The target in this talk is the 50S ribosomal protein L9 from an uncultured Oscillibacter species, and this is the stretch of it we work with: MEATADALNAKKNADAAASYKIEQEKAAARELKKVLESSPVKIFARAGTGGKLFGSVTTKEISEALKAQHNIDLPKNQLSLDEPIKGFGTFEAKAKLYSEITGTVFVQVFEEK
The binder is a minibinder of 85 residues, and it starts out as: SYLEDQVAAYPIPEQIRLTKIFIRKNRRALAAAQARLAEVQAKDDALGEPDEDVRAEIRKLKRRIVVLKHLIRVGKKFLARLQAQ

Modelled complex:
Amino acid sequence: MEATADALNAKKNADAAASYKIEQEKAAARELKKVLESSPVKIFARAGTGGKLFGSVTTKEISEALKAQHNIDLPKNQLSLDEPIKGFGTFEAKAKLYSEITGTVFVQVFEEK
Amino acid sequence: SYLEDQVAAYPIPEQIRLTKIFIRKNRRALAAAQARLAEVQAKDDALGEPDEDVRAEIRKLKRRIVVLKHLIRVGKKFLARLQAQ
């Protein structure tokens, strides 16, 4: 069936609505990025040999801390670390929020007594 | 927040009304996204081999659900502040 003027107009309107929805989702993702970047997570870990962590801080722990401390639901598979966190201090994790929108989660690792 | 900026010029009663609409709209969108995710997840579970188009849609829906939950939370906090005035 060949396209008609009504069919082409309907497609054009549907494309415009889809584009508007994508822009709304991008705006929401940028808003979440700002909230995330102002919401550092605190993780307490035991010191191992040499003053380093007994293990490492995982994206699962970061995800759980975001939920517990800031009520932010961000699954661990949307988080990534460039390098494993094996010490105390402040570190950064990347959060994939939208196709071109990545947020930074600041992770503060403290020694647990 | 974006919501607060969008309604700041209106009287408080109107800000309350618009914020309730914002929350309701996002709750509807969240329910729809969760229903679609359940549908696509069931399709993925029924496939004998992984399908990347299906897996990509699941990832997209999960990210969208995160964003929608955040927007609802922001809206509810703002509404509470407006009603406490």
């Amino acid at each position: 069936m060949e396209a008609t003027a009504d069919a082409l107009n309907a497609k054009k309107n549907a494309d415009a609505a889809a584009s508007y929805k994508i822009e709304q989702e991008k705006a929401a993702a940028r808003e979440l990025k700002k909230v995330l970047e102002s919401s550092p997570v605190k993780i307490f870990a035991r010191a191992g040999t040499g003053g380093k962590l007994f293990g490492s801080v995982t994206t699962k722990e970061i995800s759980e801390a975001l939920k517990a401390q800031h009520n932010i639901d961000l699954p661990k598979n949307q988080l990534s670390l460039d390098e494993p966190i094996k010490g105390f201090g402040t570190f950064e994790a990347k959060a994939k929020l939208y196709s071109e929108i990545t947020g930074t989660v600041f992770v503060q690792v403290f020694e647990e007594k | 927040s974006y919501l607060e900026d969008q309604v700041a010029a209106y009287p408080i009663p109107e800000q309350i009304r618009l914020t309730k609409i914002f929350i309701r709209k996002n709750r509807r969108a969240l329910a729809a996204a969760q229903a679609r995710l359940a549908e696509v997840q069931a399709k993925d579970d029924a496939l004998g081999e992984p399908d990347e188009d299906v897996r990509a849609e699941i990832r997209k829906l999960k990210r969208r659900i995160v964003v929608l939950k955040h927007l609802i939370r922001v809206g509810k906090k703002f509404l509470a502040r407006l009603q406490a005035q």
Everything I say about structure or binding is a model's computed opinion of the interface; none of it is measured in a lab.

Trial 1 is a single swap in the binder's first helix, L3K. The binder bearing L3K is predicted to underperform the best design so far, which at this point is simply the starting design. Leu3 is greasy and Lys3 is long and positively charged, so the swap changes the character of that spot completely. What we can't say is which target residue notices. Neither version settles into a trustworthy position on the target, so the contacts leave the result unexplained. Leu3 stays.

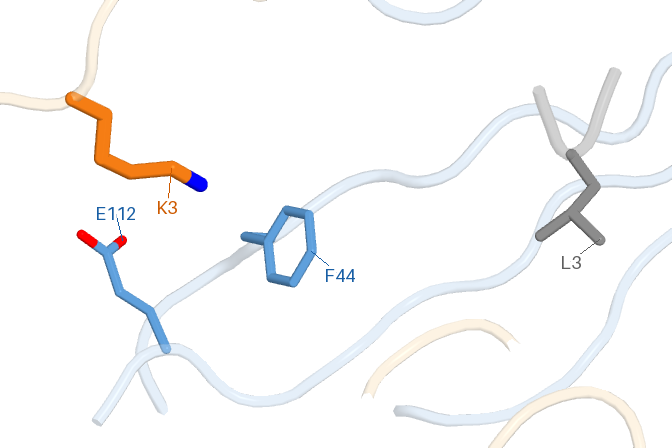
Close-up of L3K, with the old binder laid onto the new pose: old side chain gray, new one orange, and target residues Phe44 and Glu112 blue. Each close-up shows one of several predicted models, with close polar atoms joined by dashes; some don't hold up in repeat predictions, and the text doesn't count them.

In trial 2 we move to the third helix, with R73M. The binder with R73M should, by prediction, bind the target less avidly than the best design so far. Arginine carries a positive charge and methionine carries none, so a charge disappears from the helix. Whether that charge was doing anything at the interface is unknown, because the model still can't place the binder with confidence before or after the swap. The starting design carries on unchanged.

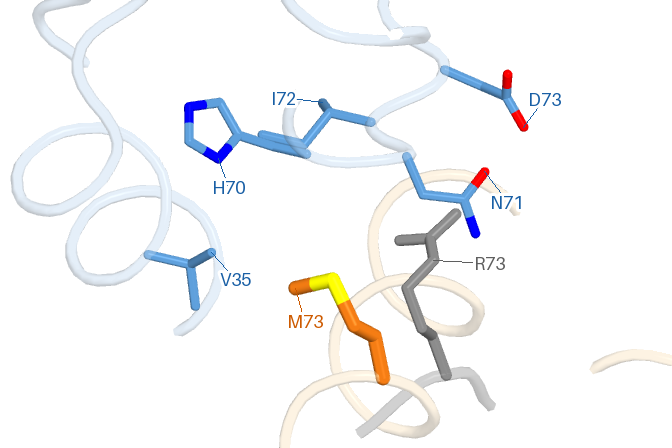
Close-up of R73M, with target residues Val35, His70, Asn71, Ile72 and Asp73.

Trial 3 makes two swaps together: Y2R in the first helix and H70V in the third. The variant with Y2R and H70V is predicted to bind the target less tightly than the best design so far. One swap trades an aromatic ring for a charged chain; the other trades a polar ring for a small greasy group. Since they arrive as a pair, we can't say which one hurts, and with no reliable placement the contacts don't help us. Both are dropped.

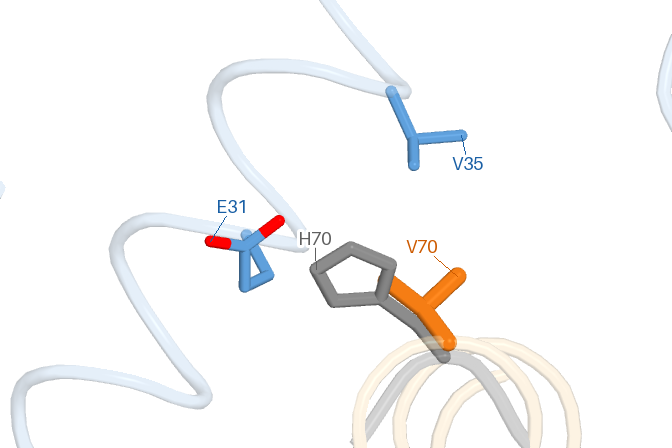
Close-up of H70V, with the old binder laid onto the new pose and target residues Glu31 and Val35.

Trial 4 is another pair, Y2F in the first helix and R63F in the third. The predicted change in binding for Y2F with R63F is a decrease. Y2F is the gentle one: the ring stays and only a hydroxyl goes. R63F is more drastic, replacing a positive charge with a greasy ring. It is tempting to blame the second swap, but nothing here separates the two, and the binder's placement is still uncertain. The starting design holds its place.

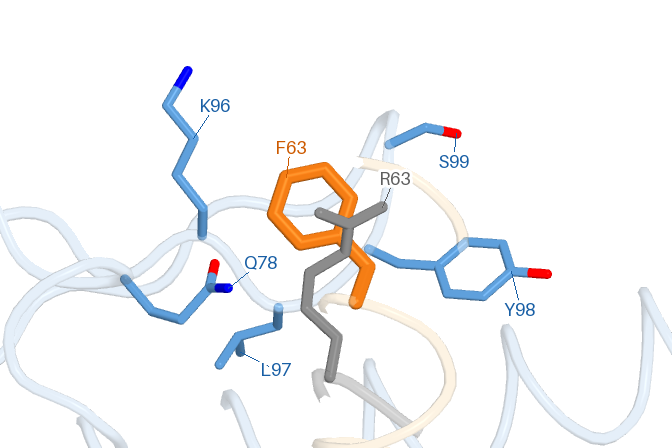
Close-up of R63F, with target residues Gln78, Lys96, Leu97, Tyr98 and Ser99.

Trial 5 tests K62Y, one position along the same third helix. The K62Y variant should bind the target about as well as the best design so far, according to the prediction. So a positive charge gives way to a large aromatic ring, and the ranking hardly moves. There is no dependable contact at position 62 in either version, so we have no structural account of why. A tie doesn't displace anything, and Lys62 stays.

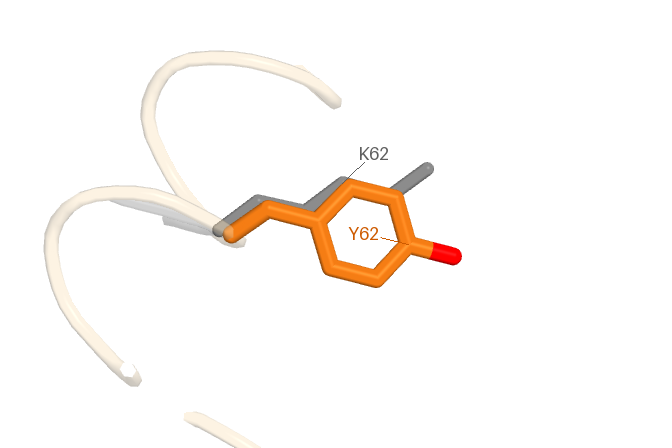
Close-up of K62Y, with the old binder laid onto the new pose and no target residue close enough to be drawn.

Trial 6 is R64Q, again in the third helix. Scoring R64Q suggests poorer binding to the target, as a prediction. Glutamine is polar like arginine, but it is shorter and has no charge. Losing the charge may be what matters, though that is only an inference: the model doesn't put either version down firmly enough to show a partner for residue 64. Arg64 is kept.

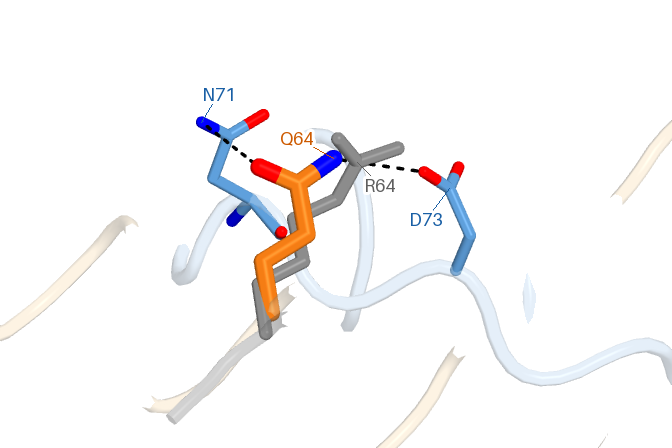
Close-up of R64Q, with the old binder laid onto the new pose and target residues Asn71 and Asp73.

Trial 7 pairs R59E with K62Q, about one helical turn apart on the third helix. The binder bearing R59E and K62Q is predicted to outperform the best design so far. Now some contacts can be read: Gln62 lies at the edge of the target's Asn77 and Gln78, while Glu59 has no lasting partner. Glutamine is a polar match for those two polar residues, which may help, but the swaps came together and the credit can't be divided. Both go forward.

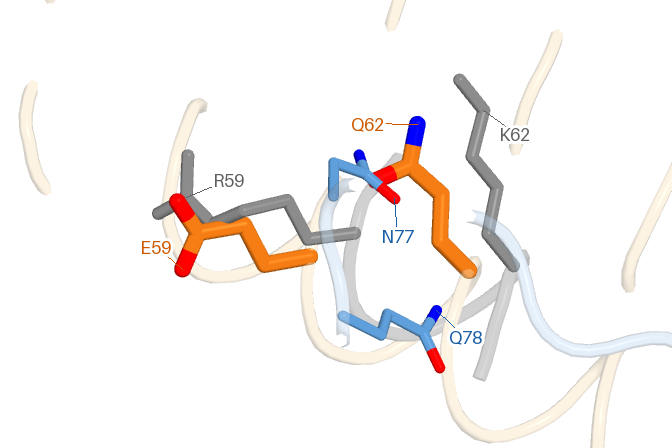
Close-up of K62Q and R59E, with target residues Asn77 and Gln78.

Trial 8 is V67I, on the third helix. The binder with V67I should bind the target more avidly than the best design so far, again as a prediction. Val67 rests against the target's Ala28 and Ala29. Ile67 keeps both of those and also reaches Glu25. Isoleucine is just a slightly larger valine, so the likely reason is a little more greasy surface against the small alanines. Ile67 is carried forward.

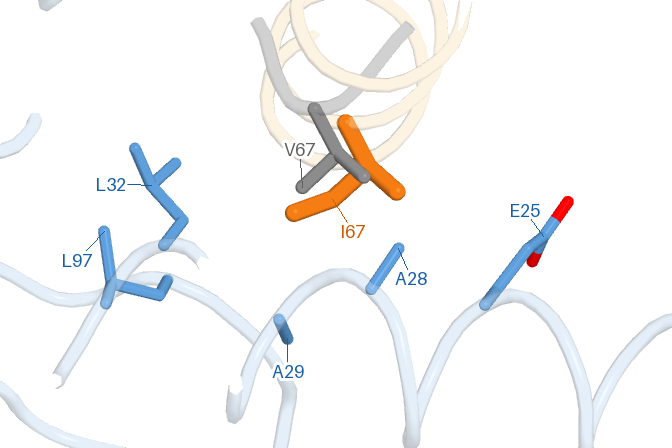
Close-up of V67I, with target residues Glu25, Ala28, Ala29, Leu32 and Leu97.

Trial 9 sits right next door, with V66R. This variant is predicted to bind the target more tightly than the best design so far. Val66 leans on the target's Leu74 and Pro75; Arg66 gives that up and hydrogen-bonds to Gln78 instead. Elsewhere, the binder's Phe22 now packs against Gln24, and its His70 hydrogen-bonds to Glu31. A plausible reading is that the long, polar arginine finds a partner that valine can't use. Arg66 joins the design.

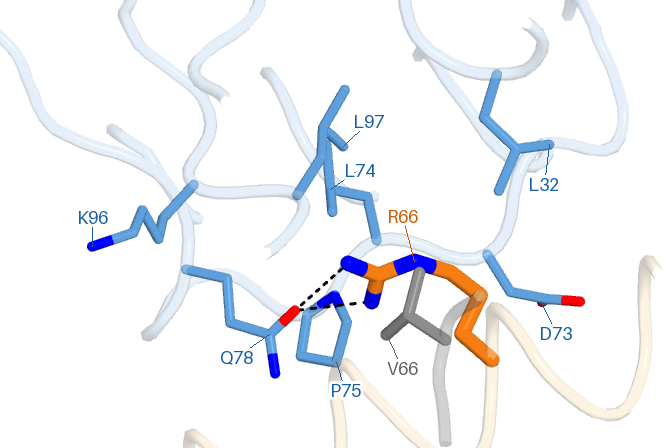
Close-up of V66R, with target residues Leu32, Asp73, Leu74, Pro75, Gln78, Lys96 and Leu97.

Trial 10 combines Y2M in the first helix with R66N in the third. The predicted change in binding for Y2M with R66N is a decrease. Tyr2 packs against the target's Gln24 and Ala27; Met2 holds Ala27, picks up Ala28 and lets go of Gln24. Asn66 still hydrogen-bonds to Gln78, just as Arg66 does, so keeping that bond isn't enough to save the pair. Both new side chains are smaller, which may cost contact, but we can't apportion the loss. Tyr2 and Arg66 remain.

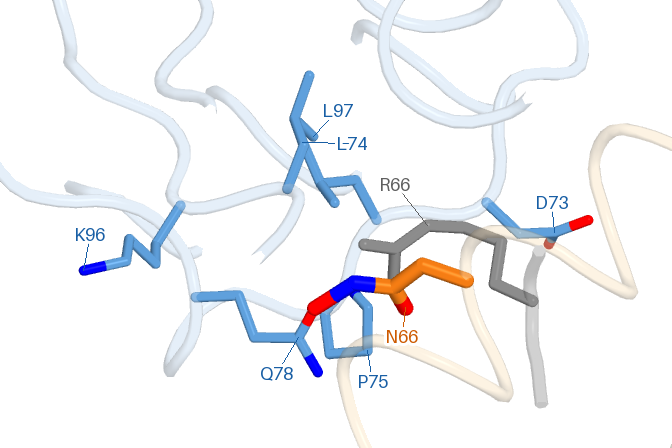
Close-up of R66N, with target residues Asp73, Leu74, Pro75, Gln78, Lys96 and Leu97.

Trial 11 is E59R, which puts back the arginine the starting design had. The E59R variant should bind the target more tightly than the best design so far, by prediction. Glu59 only grazes the target's Asn77 and Gln78. Arg59 packs against Asn77, and the binder's own backbone at that position hydrogen-bonds to Gln78. The larger side chain probably gives more surface to pack. It also tells us that Glu59 isn't needed in this later version of the binder. Arg59 is in.

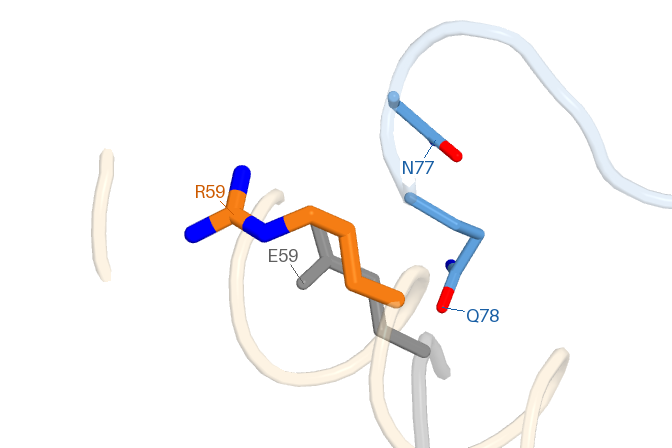
Close-up of E59R, with target residues Asn77 and Gln78.

Trial 12 brings Y2F, in the first helix, together with F22N in the second. Scoring Y2F with F22N suggests better binding to the target, as a prediction. Phe2 keeps Tyr2's packing against the target's Tyr20, Gln24 and Ala27, and adds Glu23. At position 22, packing against Gln24 becomes a hydrogen bond to it, a sensible pairing of one polar side chain with another. We saw Y2F lose earlier alongside R63F, so its company matters, and here too the credit is shared. Both swaps stay.

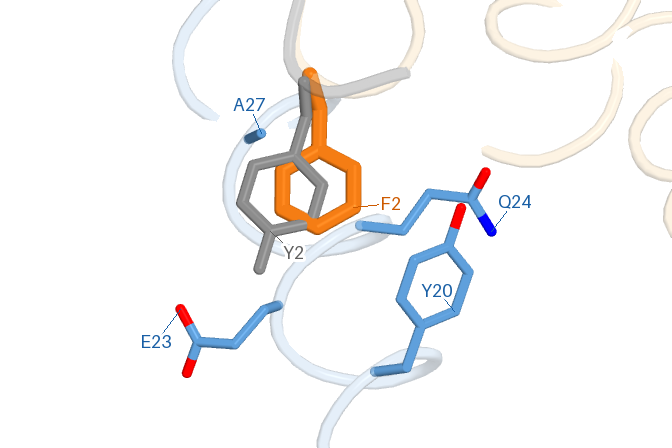
Close-up of Y2F, with target residues Tyr20, Glu23, Gln24 and Ala27.

Trial 13 is H70R, in the third helix. The binder bearing H70R is predicted to underperform the best design so far, and by a wide margin. His70 packs against the target's Ala28 and Leu32 and hydrogen-bonds to Glu31. With Arg70 the model loses its confident placement altogether. On charge alone, arginine near a glutamate sounds attractive, so charge isn't the whole story; perhaps the longer chain suits this spot poorly. His70 stays.

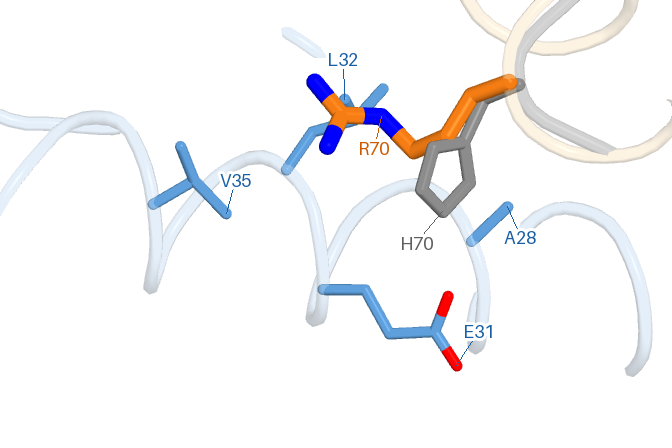
Close-up of H70R, with the variant laid onto the earlier design's pose and target residues Ala28, Glu31, Leu32 and Val35.

Trial 14 is R63M, also in the third helix. The binder with R63M should bind the target far less avidly than the best design so far, by prediction. That is a puzzle. Arg63 packs against the target's Lys96 and Leu97, with its positive charge uncomfortably near that of Lys96. Met63 removes the clash of charges, keeps both neighbors and adds Tyr98. The binder's Gln62 does lose its hydrogen bond to Gln78, but the contacts as a whole don't account for so large a drop. Arg63 stays.

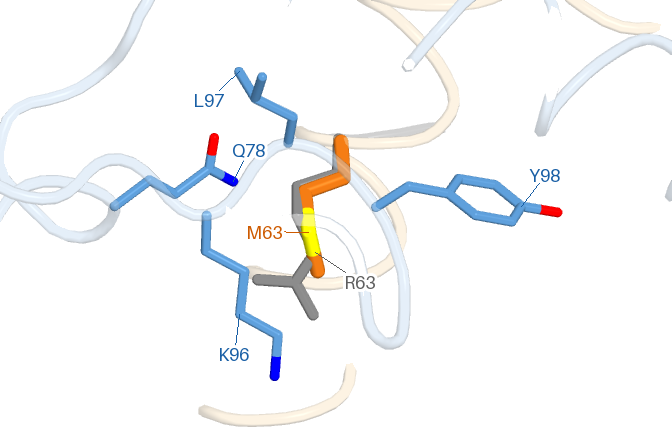
Close-up of R63M, with target residues Gln78, Lys96, Leu97 and Tyr98.

Trial 15 is R66V, which returns position 66 to its original valine. The variant is predicted to bind the target much less tightly than the best design so far. Arg66 here packs against the target's Leu32; Val66 goes back to Leu74 and Pro75. Around it, Phe2 loses Glu23, Gln6 loses Tyr20 and Arg59 loses Asn77. Valine is shorter and can't hydrogen-bond through its side chain, which probably explains part of this. It also agrees with the gain when arginine first came in. Arg66 stays.

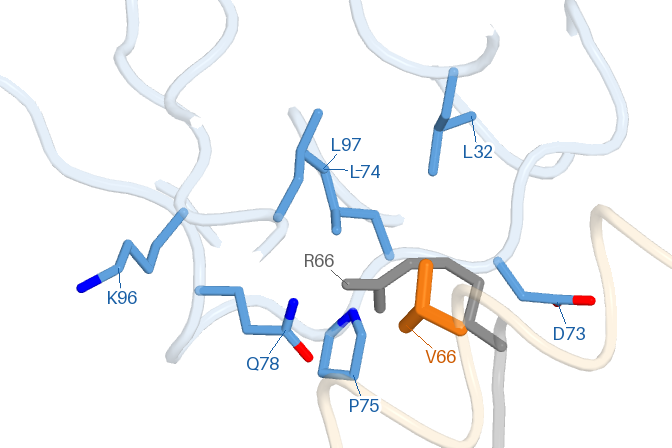
Close-up of R66V, with target residues Leu32, Asp73, Leu74, Pro75, Gln78, Lys96 and Leu97.

Trial 16 pairs R64K with L71I, both in the third helix. The predicted change in binding for R64K with L71I is an increase. Lys64 keeps arginine's salt bridge to the target's Glu25 and now packs against it too, though it still sits near the like-charged Lys21. Ile71 keeps Leu71's packing on Gln24 and Ala28 and adds Glu25. Holding on to the positive charge beside Glu25 is probably useful, but neither swap can claim the gain alone. Both are carried forward.

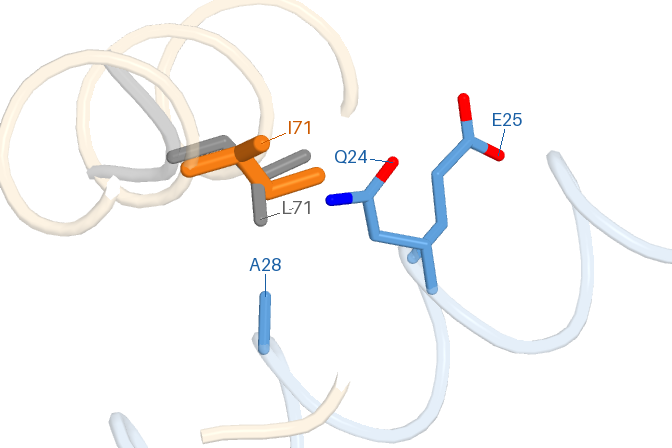
Close-up of L71I, with target residues Gln24, Glu25 and Ala28.

Trial 17 pairs F2M in the first helix with N26Y in the second. The F2M and N26Y variant should bind the target far less tightly than the best design so far, by prediction. Phe2 packs against the target's Tyr20, Glu23, Gln24 and Ala27; Met2 keeps only Gln24, plus a backbone hydrogen bond to Glu31. Asn26 hydrogen-bonds to Gln24, while Tyr26 merely brushes it. Losing the aromatic ring at position 2 and the small polar group at 26 may both count, but they can't be separated. Neither is kept.

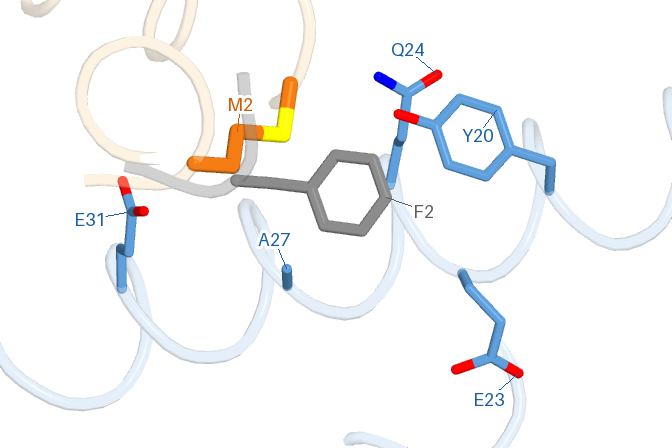
Close-up of F2M, with target residues Tyr20, Glu23, Gln24, Ala27 and Glu31.

So the overall best is the design from trial 16, predicted to be far better than the start and now with a confident interface: SFLEDQVAAYPIPEQIRLTKINIRKNRRALAAAQARLAEVQAKDDALGEPDEDVRAEIRKLQRKIRILKHIIRVGKKFLARLQAQ

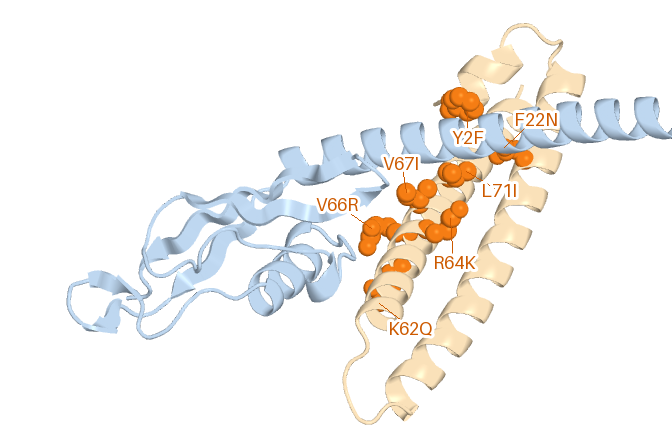
The whole final complex, target pale blue and binder pale orange, with the side chains that differ from the start as orange spheres.

What does this target want from a binder? The predictions favor a third helix that does most of the work. Against the target's Glu25 and Ala28, they favor the branched, greasy Ile67 and Ile71; Ile67 wins on its own, Ile71 only in a pair. Position 64 seems to want a positive charge near Glu25: glutamine loses there, and lysine arrives in a winning pair.

Position 66 wants arginine. Valine loses to it in both directions, and asparagine fares worse too, though in company. Position 63 also favors arginine despite Lys96 nearby, for reasons the contacts don't reveal. Keep His70, which both packs and hydrogen-bonds; arginine there is predicted to be very costly, and valine appears only in a losing pair. Near Asn77 and Gln78, Arg59 and the polar Gln62 are the favored combination.

On the first two helices, the evidence is softer because the swaps came in pairs. Position 2 seems to want an aromatic ring, ideally phenylalanine, against Tyr20, Glu23, Gln24 and Ala27; methionine sits in two losing pairs and arginine in one. Asn22 and Asn26 offer small polar groups to Gln24, and a bulky tyrosine at 26 is best avoided.

The broader lesson is to match each neighborhood: greasy against the alanines, positive beside Glu25, polar beside the glutamines and Asn77. And be wary of removing an arginine just because a lysine is close by. The predictions don't favor that here.